# Fitting a nanobody to a helix and its neighbouring loops

How can one binder accommodate both oily side chains and a cluster of negative charge? The site on this ATP-binding protein poses that problem, with the hydrophobic end of a helix lying beside loops rich in acidic residues. Covering nonpolar surface is generally favourable, but taking water away from a carboxylate is costly.

Target sequence: MTDADGQRDESGSGPVSIGRMTLYPEPESVARARRWFRKFLDPYDLSCSLDDCVLMISELVTNAILYGEAEDEWRVRVEWWRVNEALRVDVHNPGFPAHVRMRQPTADEAHGRGLCLVNELSDSWSAGPSPFGGTVVSFLVDGAWKS

Starting nanobody: QVQLVESGGGLVQAGDSLRLSCAASGRTRYLKLMAWFRQAPGKEREFVAAIILMLSETYYADSVRGRFTISKDNAKNTVNLRMNSLKSEDTAIYYCAAYRTALPPSKLLNYPRAYWGQGTQVTVSS

Computed backbone of the complex, before any changes:
Amino acid sequence: MTDADGQRDESGSGPVSIGRMTLYPEPESVARARRWFRKFLDPYDLSCSLDDCVLMISELVTNAILYGEAEDEWRVRVEWWRVNEALRVDVHNPGFPAHVRMRQPTADEAHGRGLCLVNELSDSWSAGPSPFGGTVVSFLVDGAWKS
Amino acid sequence: QVQLVESGGGLVQAGDSLRLSCAASGRTRYLKLMAWFRQAPGKEREFVAAIILMLSETYYADSVRGRFTISKDNAKNTVNLRMNSLKSEDTAIYYCAAYRTALPPSKLLNYPRAYWGQGTQVTVSS
Repeated sequence: MTDADGQRDESGSGPVSIGRMTLYPEPESVARARRWFRKFLDPYDLSCSLDDCVLMISELVTNAILYGEAEDEWRVRVEWWRVNEALRVDVHNPGFPAHVRMRQPTADEAHGRGLCLVNELSDSWSAGPSPFGGTVVSFLVDGAWKS
Repeated sequence: QVQLVESGGGLVQAGDSLRLSCAASGRTRYLKLMAWFRQAPGKEREFVAAIILMLSETYYADSVRGRFTISKDNAKNTVNLRMNSLKSEDTAIYYCAAYRTALPPSKLLNYPRAYWGQGTQVTVSS
């Protein structure tokens, strides 16, 4: 069963939506994403490095802005979730999905560099098709919430 | 729609320098990358240099690395190519290109949604 907040919670252990933002695909949006994410998470008692999460979001939003393209006006969408004791962050690029790598980038293609950082700083990450069109890149930080 | 206008071409001697400029107008807010290409008579158009506008990261063809510098003017949606130590082999029509997505240099020439300028002639006499 799916309710209004999009969760499937038969056991009480599914992902819990914490927040989201949308950003125009322009350079100013990177700094905006950093400020909004920090401000939103400020009241939470985190065990993980908020600075590392902000850095990863900054890199993923930059990549989405640089490599996204769609016919109509589009926005980068960032969502973050509590998954048990982990923080998951999803960065949706509704532009073209062709360049997201499923492994650590080793090429000198410009668009792969942010994923190298995400691979180093997160506990895991993945990429795949977004329900909003294009690609979503997700990272997970284990033990993110004080218990 | 984006329009690109190149300027700065001309006739020079080997060893001289030139500066080309490419001014972008229209819907420029979403441009991510600008590049220079060149085409010599009887040859294929080839990549020269590119800049990712947001990061100011630059890329060069091997044949021009160390001699040419691509840069942007933040105030004017203008990209410049400073060409030093010119050789007769640099004689070509130089074209500006602009892209709404960042791509590696190998993908730029054949990208179907690139915007192109009309070109400016550079002739290097020995």

Nothing here has been measured: structures and binding effects all come from computation. Numbering is sequential along each chain, with no antibody scheme applied. Every mutation is in the nanobody, whose binding loops are CDR1, CDR2 and CDR3. Each step is compared with the parent sequence, the best design up to that point.

## Step 1: K32R

What is the predicted binding outcome of K32R? No meaningful shift, so the parent sequence stays.

Lys32 in CDR1 rests against Ile65 and Leu66 of the target helix. Arginine keeps that packing and adds hydrogen bonds to the target backbone at Pro25 and Ile65. The pose also moves, and the extra bonds bring no clear net gain.

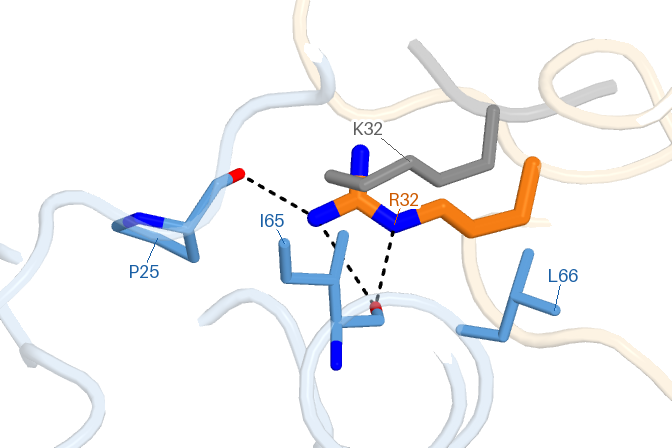
K32R near target Pro25, Ile65 and Leu66, with the old side chain gray, the new one orange and target residues blue. Each close-up shows one of several predicted models, with close polar atoms joined by dashes; a bond that most other predictions lack is treated as absent in the text.

## Step 2: Y30N, L103F, Y111T, R113Q

Are Y30N, L103F, Y111T and R113Q together a help, a hindrance or neither? A large predicted hindrance, and they are dropped.

In the parent sequence, Tyr30 lies against target Pro25 and Glu73, hydrogen bonding to the latter. In CDR3, Tyr111 and Arg113 hold target Glu69 by a hydrogen bond and a salt bridge, while Leu103 has no lasting contact. The variant cannot be placed reliably, so any explanation is an inference: shorter, neutral side chains may leave these acids without partners.

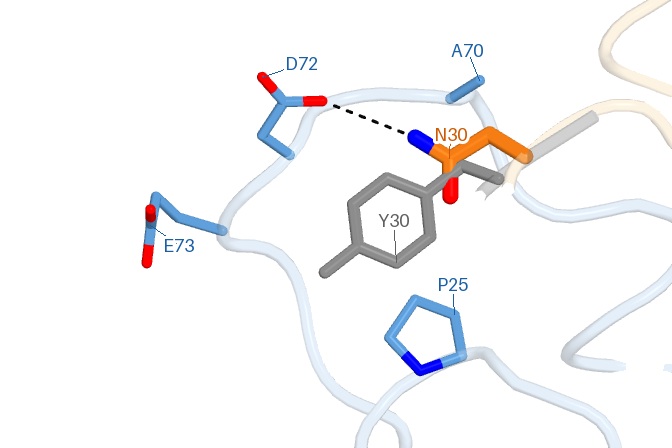
Y30N beside target Pro25, Ala70, Asp72 and Glu73.

## Step 3: T101Y

If we make T101Y, do we lose affinity? Yes, predicted affinity falls steeply, and threonine stays.

Thr101 in CDR3 hydrogen bonds to the target backbone at Leu66 and Tyr67 and touches Glu69. Tyrosine also has a hydroxyl, but carries it at the far end of a rigid ring. That probably fits poorly at the helix end, and no dependable pose emerges.

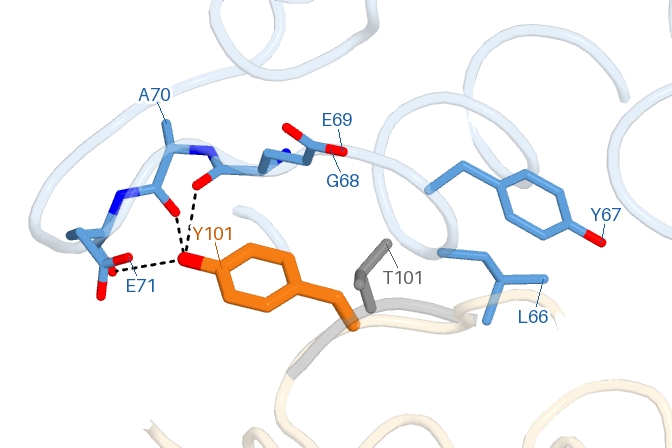
T101Y with the target stretch from Leu66 to Glu71.

## Step 4: K32R, I52H, T101K, A114S

How can we sum up the consequence of K32R, I52H, T101K and A114S? Enhanced binding is predicted, and this becomes the parent sequence.

The pose shifts. Arg32 replaces lysine's helix packing with hydrogen bonds to the backbone of target Pro25 and Gly68, and rests on Glu69. Lys101 gives up threonine's backbone bonds and lies along target Glu69 and Glu71, where positive charge should be welcome. In CDR2, His52 only grazes target Leu66, against which isoleucine packed. Position 114 in CDR3 makes no steady contact before or after.

Elsewhere, the nanobody's Arg29, Tyr30 and Leu55 gain packing on target Tyr24, Trp74 and Tyr67, respectively, while its Met54 leaves target Pro27, Thr62 and Ile65. The grip seems to move toward the loops, though this step cannot credit any one mutation.

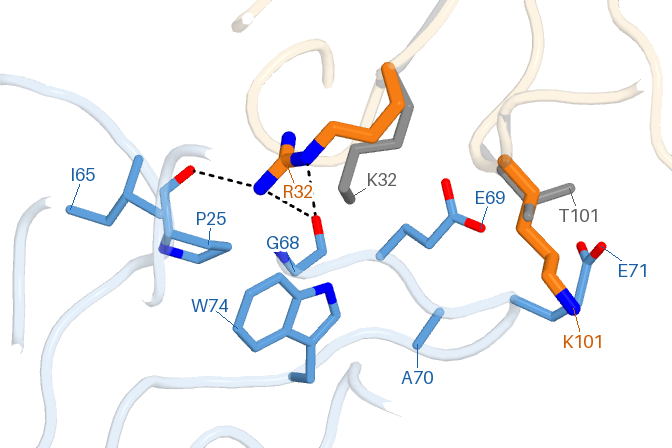
K32R and T101K near target Pro25, Gly68, Glu69 and Glu71, with the old binder laid onto the new pose.

## Step 5: R27Y, R29W, R32F, R100H

What binding outcome is expected from R27Y, R29W, R32F and R100H? A large reduction, so all four arginines remain.

In CDR1, Arg27 and Arg29 form salt bridges with target Glu73 and Glu26, and Arg32 bonds to the target backbone. Arg100 in CDR3 bonds to the backbone of target Glu71. The replacement rings leave the pose uncertain, plausibly because so much positive charge is removed opposite an acidic surface.

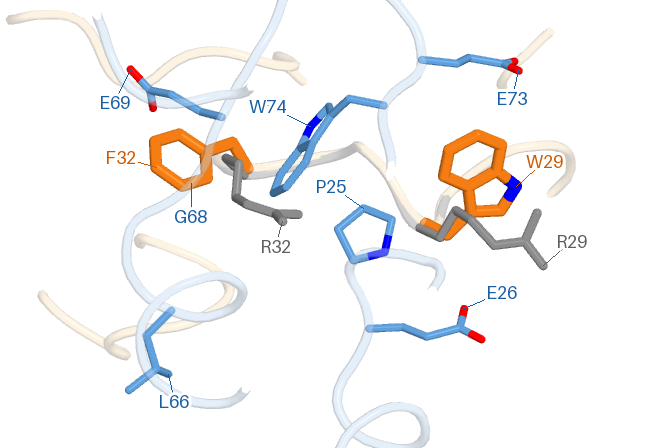
R32F and R29W overlaid on the earlier pose, near target Pro25, Glu26, Gly68 and Glu69.

## Step 6: L55Q

What is the verdict on L55Q: help, hindrance or neither? A major hindrance in the prediction, and leucine is kept.

Leu55 in CDR2 nestles against target Leu66 and Tyr67. Glutamine is similar in size, but its amide needs hydrogen-bond partners that this oily patch is unlikely to offer. The complex no longer settles into a convincing arrangement.

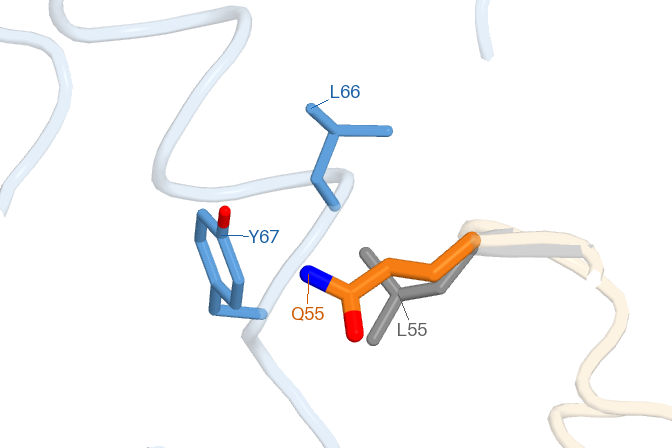
L55Q overlaid on the earlier pose, beside target Leu66 and Tyr67.

## Step 7: R29K, R100H, K101L, A102L

Do R29K, R100H, K101L and A102L cost us affinity? Yes, a great deal is predicted to go, and the parent sequence stands.

Lysine could in principle preserve Arg29's salt bridge to target Glu26. The CDR3 mutations, however, strip charge from beside target Glu69 and Glu71 and add bulk at Ala102, whose backbone bonds to that same Glu69. Either lost attraction or crowding could explain why no clear pose is found.

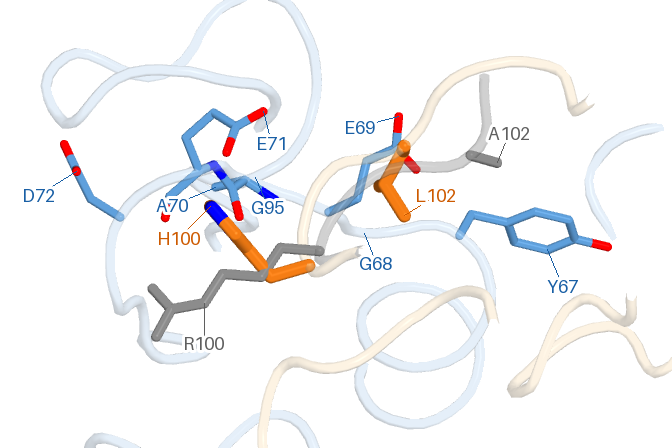
A102L and R100H overlaid on the earlier pose, along target Tyr67 to Asp72.

## Step 8: R27M, Y30L, A102M, Y111D

In brief, what do R27M, Y30L, A102M and Y111D do to binding? It is predicted to be greatly reduced, and none is carried forward.

Methionine cannot supply Arg27's salt bridge to target Glu73, and leucine lacks the ring that Tyr30 sets against target Pro25, Glu73 and Trp74. Ala102 is again enlarged. Tyr111, which now hydrogen bonds to target Glu71, becomes an acid that could repel it. The variant has no trustworthy pose, and these causes cannot be separated.

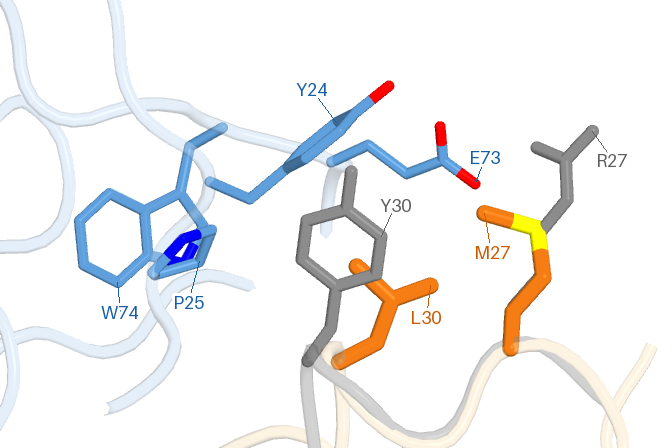
Y30L and R27M overlaid on the earlier pose, near target Tyr24, Pro25, Glu73 and Trp74.

## Step 9: Y30D, L55Q, R100Y, Y111Q

What is the modelled outcome of Y30D, L55Q, R100Y and Y111Q? A severe reduction in binding, so the set is discarded.

Aspartate at position 30 would bring negative charge near target Glu73, while both Arg100 and Tyr111, partners of target Glu71, are replaced. No reliable placement results. Since L55Q alone is very damaging in step 6, we learn little about the other three mutations.

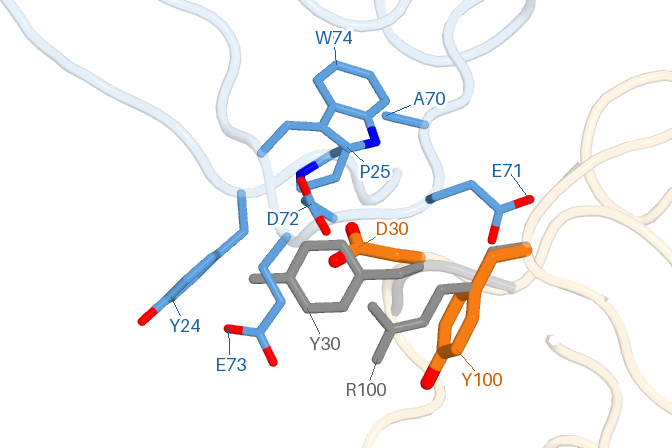
Y30D and R100Y overlaid on the earlier pose, near target Pro25, Glu71, Glu73 and Trp74.

## Step 10: Y111H

Does Y111H help binding, hinder it or do neither? It is predicted to help, and the variant becomes the parent sequence.

Tyr111 both packs against target Glu71 and hydrogen bonds to it. Histidine keeps the bond without the packing, and the nanobody's Lys101 gains contact with target Ala70. The smaller polar ring may let CDR3 sit more comfortably against the acidic loop.

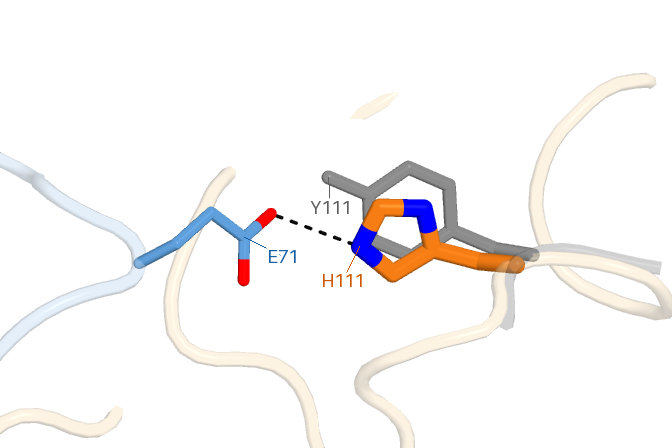
Y111H next to target Glu71.

## Step 11: Y30H

If we make Y30H, is affinity lost? Yes, the computed loss is large, and tyrosine stays.

Tyr30 spans target Pro25, Glu73 and Trp74. Proline and tryptophan pack well against broad aromatic faces, and histidine's smaller, more polar ring probably covers them less well. Its own contacts cannot be read because the pose is unresolved.

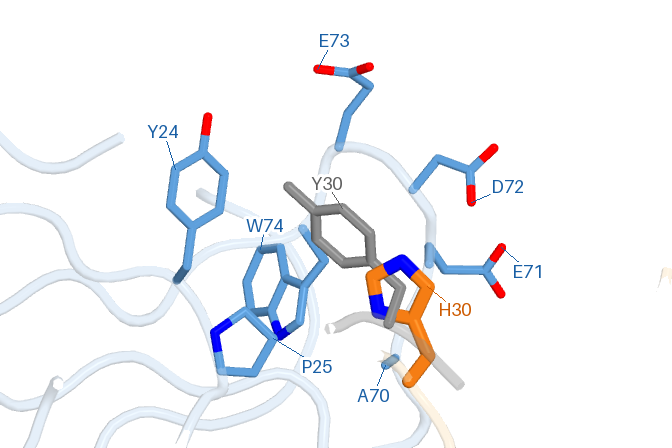
Y30H among target Tyr24, Pro25, Glu73 and Trp74.

## Step 12: R27I, M54L, R100Y, R113A

What is the overall consequence of R27I, M54L, R100Y and R113A? Sharply reduced predicted binding, leaving the parent sequence unchanged.

By now Arg27 and Arg100 both form salt bridges with target Glu73, Arg113 forms one with target Asp72, and both CDR3 arginines bond to the backbone of target Glu71. Losing this network seems a likelier cause of the uncertain pose than swapping Met54 for leucine against target Leu66, although neither change is tested separately.

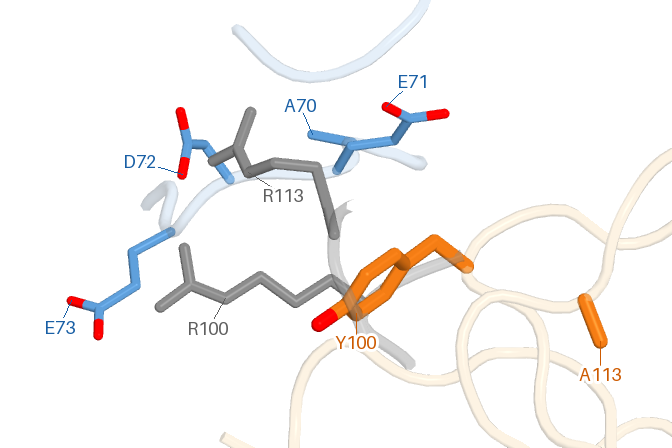
R100Y and R113A beside target Ala70, Glu71, Asp72 and Glu73.

## Step 13: Y30L

What outcome is predicted for Y30L alone? A large reduction in binding, so Tyr30 is retained.

Leucine is hydrophobic, but shorter than tyrosine and without its flat face, and it yields no well-defined complex. Taken with step 11, this suggests that target Pro25 and Trp74 need more than just any ring or any oily side chain. Tyrosine's size and shape appear to matter.

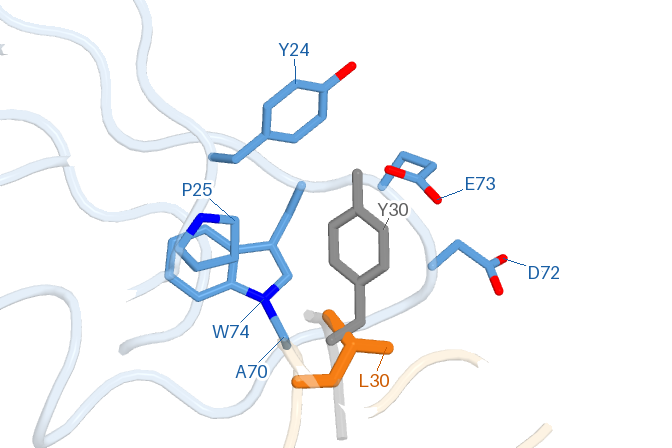
Y30L near target Tyr24, Pro25, Glu73 and Trp74.

## Step 14: K101T

Is K101T a help, a hindrance or neither? A serious predicted hindrance, and lysine remains.

Lys101 stretches along target Glu69, Ala70 and Glu71. Threonine lacks both its reach and its charge, and the pose becomes doubtful. This reversal isolates one mutation from step 4: threonine serves in the starting design, but the rearranged interface appears to depend on lysine.

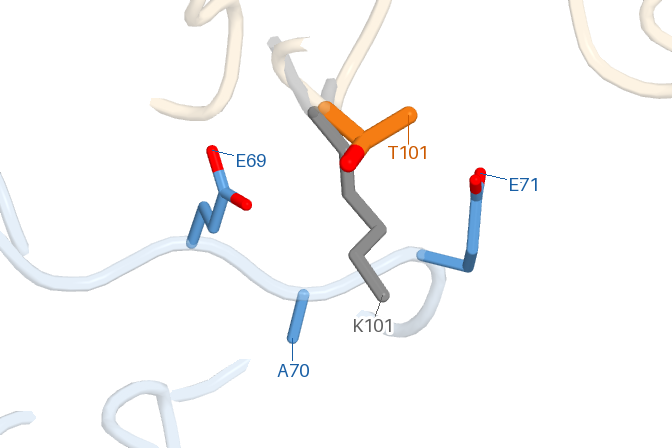
K101T overlaid on the earlier pose, beside target Glu69, Ala70 and Glu71.

## Step 15: R32Y

Does affinity drop if we make R32Y? Yes, it is expected to drop heavily, so arginine stays.

Arg32 now hydrogen bonds to the target backbone at Pro25, Ile65 and Gly68 and rests on Glu69, linking the helix to both loops. Tyrosine gives no convincing pose, probably because a rigid, neutral ring with one hydroxyl cannot replace a flexible, charged side chain with several donors.

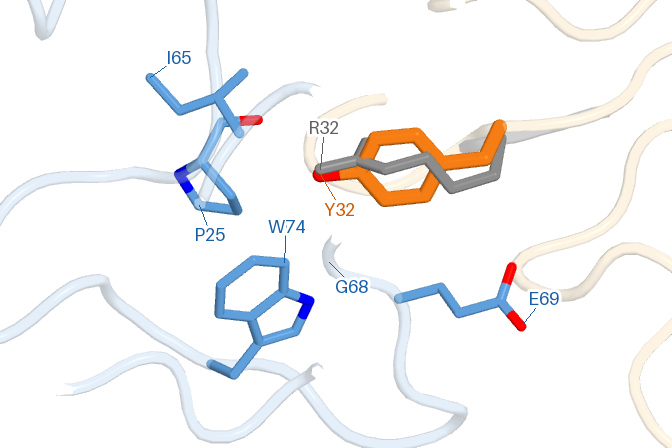
R32Y overlaid on the earlier pose, among target Pro25, Ile65, Gly68 and Glu69.

## Step 16: H111G

How would we summarise H111G? Predicted binding is much reduced, and histidine is kept.

Glycine removes the side chain that bonds to target Glu71 and may also loosen CDR3. The nanobody can no longer be positioned with confidence. The gain in step 10 therefore seems to need a hydrogen-bonding group as well as a smaller size.

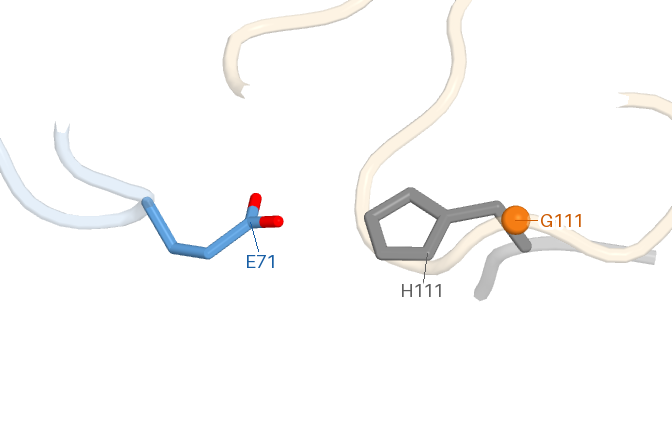
H111G overlaid on the earlier pose, next to target Glu71.

## Step 17: Y30V, M54I, L55W, R113H

What is the computed outcome of Y30V, M54I, L55W and R113H? A steep reduction in binding, and the parent sequence holds.

Valine removes Tyr30's ring, and histidine is unlikely to maintain Arg113's salt bridge to target Asp72. Isoleucine and tryptophan keep CDR2 hydrophobic but reshape it where it meets target Leu66 and Tyr67. No firm pose emerges, and with the other changes present we cannot tell whether that reshaping is tolerated.

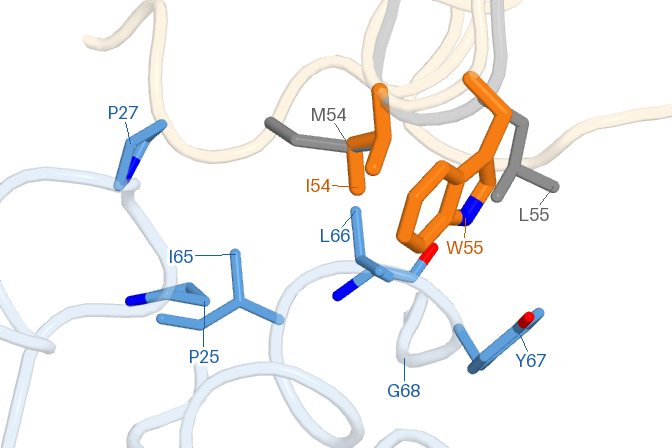
L55W and M54I overlaid on the earlier pose, near target Ile65, Leu66 and Tyr67.

## The resulting design

The best design comes from step 10 and carries K32R, I52H, T101K, Y111H and A114S. It is predicted to bind far better than the starting nanobody, although confidence in its modelled interface is only moderate.

Final nanobody: QVQLVESGGGLVQAGDSLRLSCAASGRTRYLRLMAWFRQAPGKEREFVAAIHLMLSETYYADSVRGRFTISKDNAKNTVNLRMNSLKSEDTAIYYCAAYRKALPPSKLLNHPRSYWGQGTQVTVSS

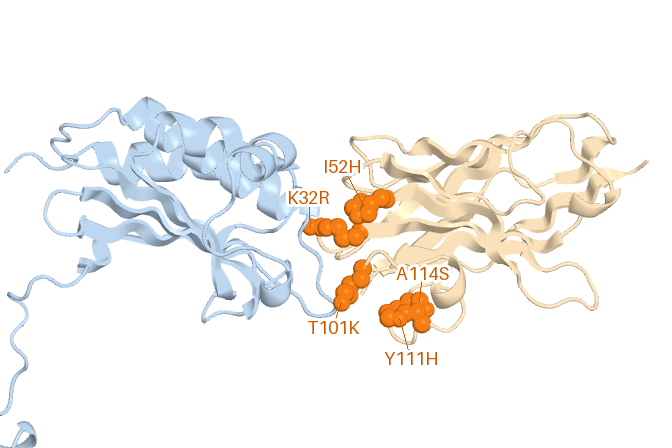
The whole final complex, with the target pale blue, the binder pale orange and side chains that differ from the start as orange spheres.

## What does this target want from a binder?

Along the target's acidic loop, from Glu69 to Glu73, the predictions favor long, positive side chains and hydrogen-bond donors. Single mutations support nanobody Lys101 and His111 here, along with Arg32 where the helix and loops meet. Nanobody Arg27, Arg29, Arg100 and Arg113 supply salt bridges to target Glu26, Asp72 and Glu73, and small Ala102 brings its backbone to target Glu69, but these five are only ever changed in groups.

The predictions also favor two nonpolar contacts: a broad aromatic ring at nanobody position 30 against target Pro25 and Trp74, and leucine at position 55, beside Met54, over target Leu66 and Tyr67.

They argue against shrinking the nanobody's Tyr30, making position 55 polar, putting tyrosine at 32 or 101, or removing the side chain at 111. Less directly, they discourage taking positive charge away from the face that meets the target's acids, or adding negative charge to it.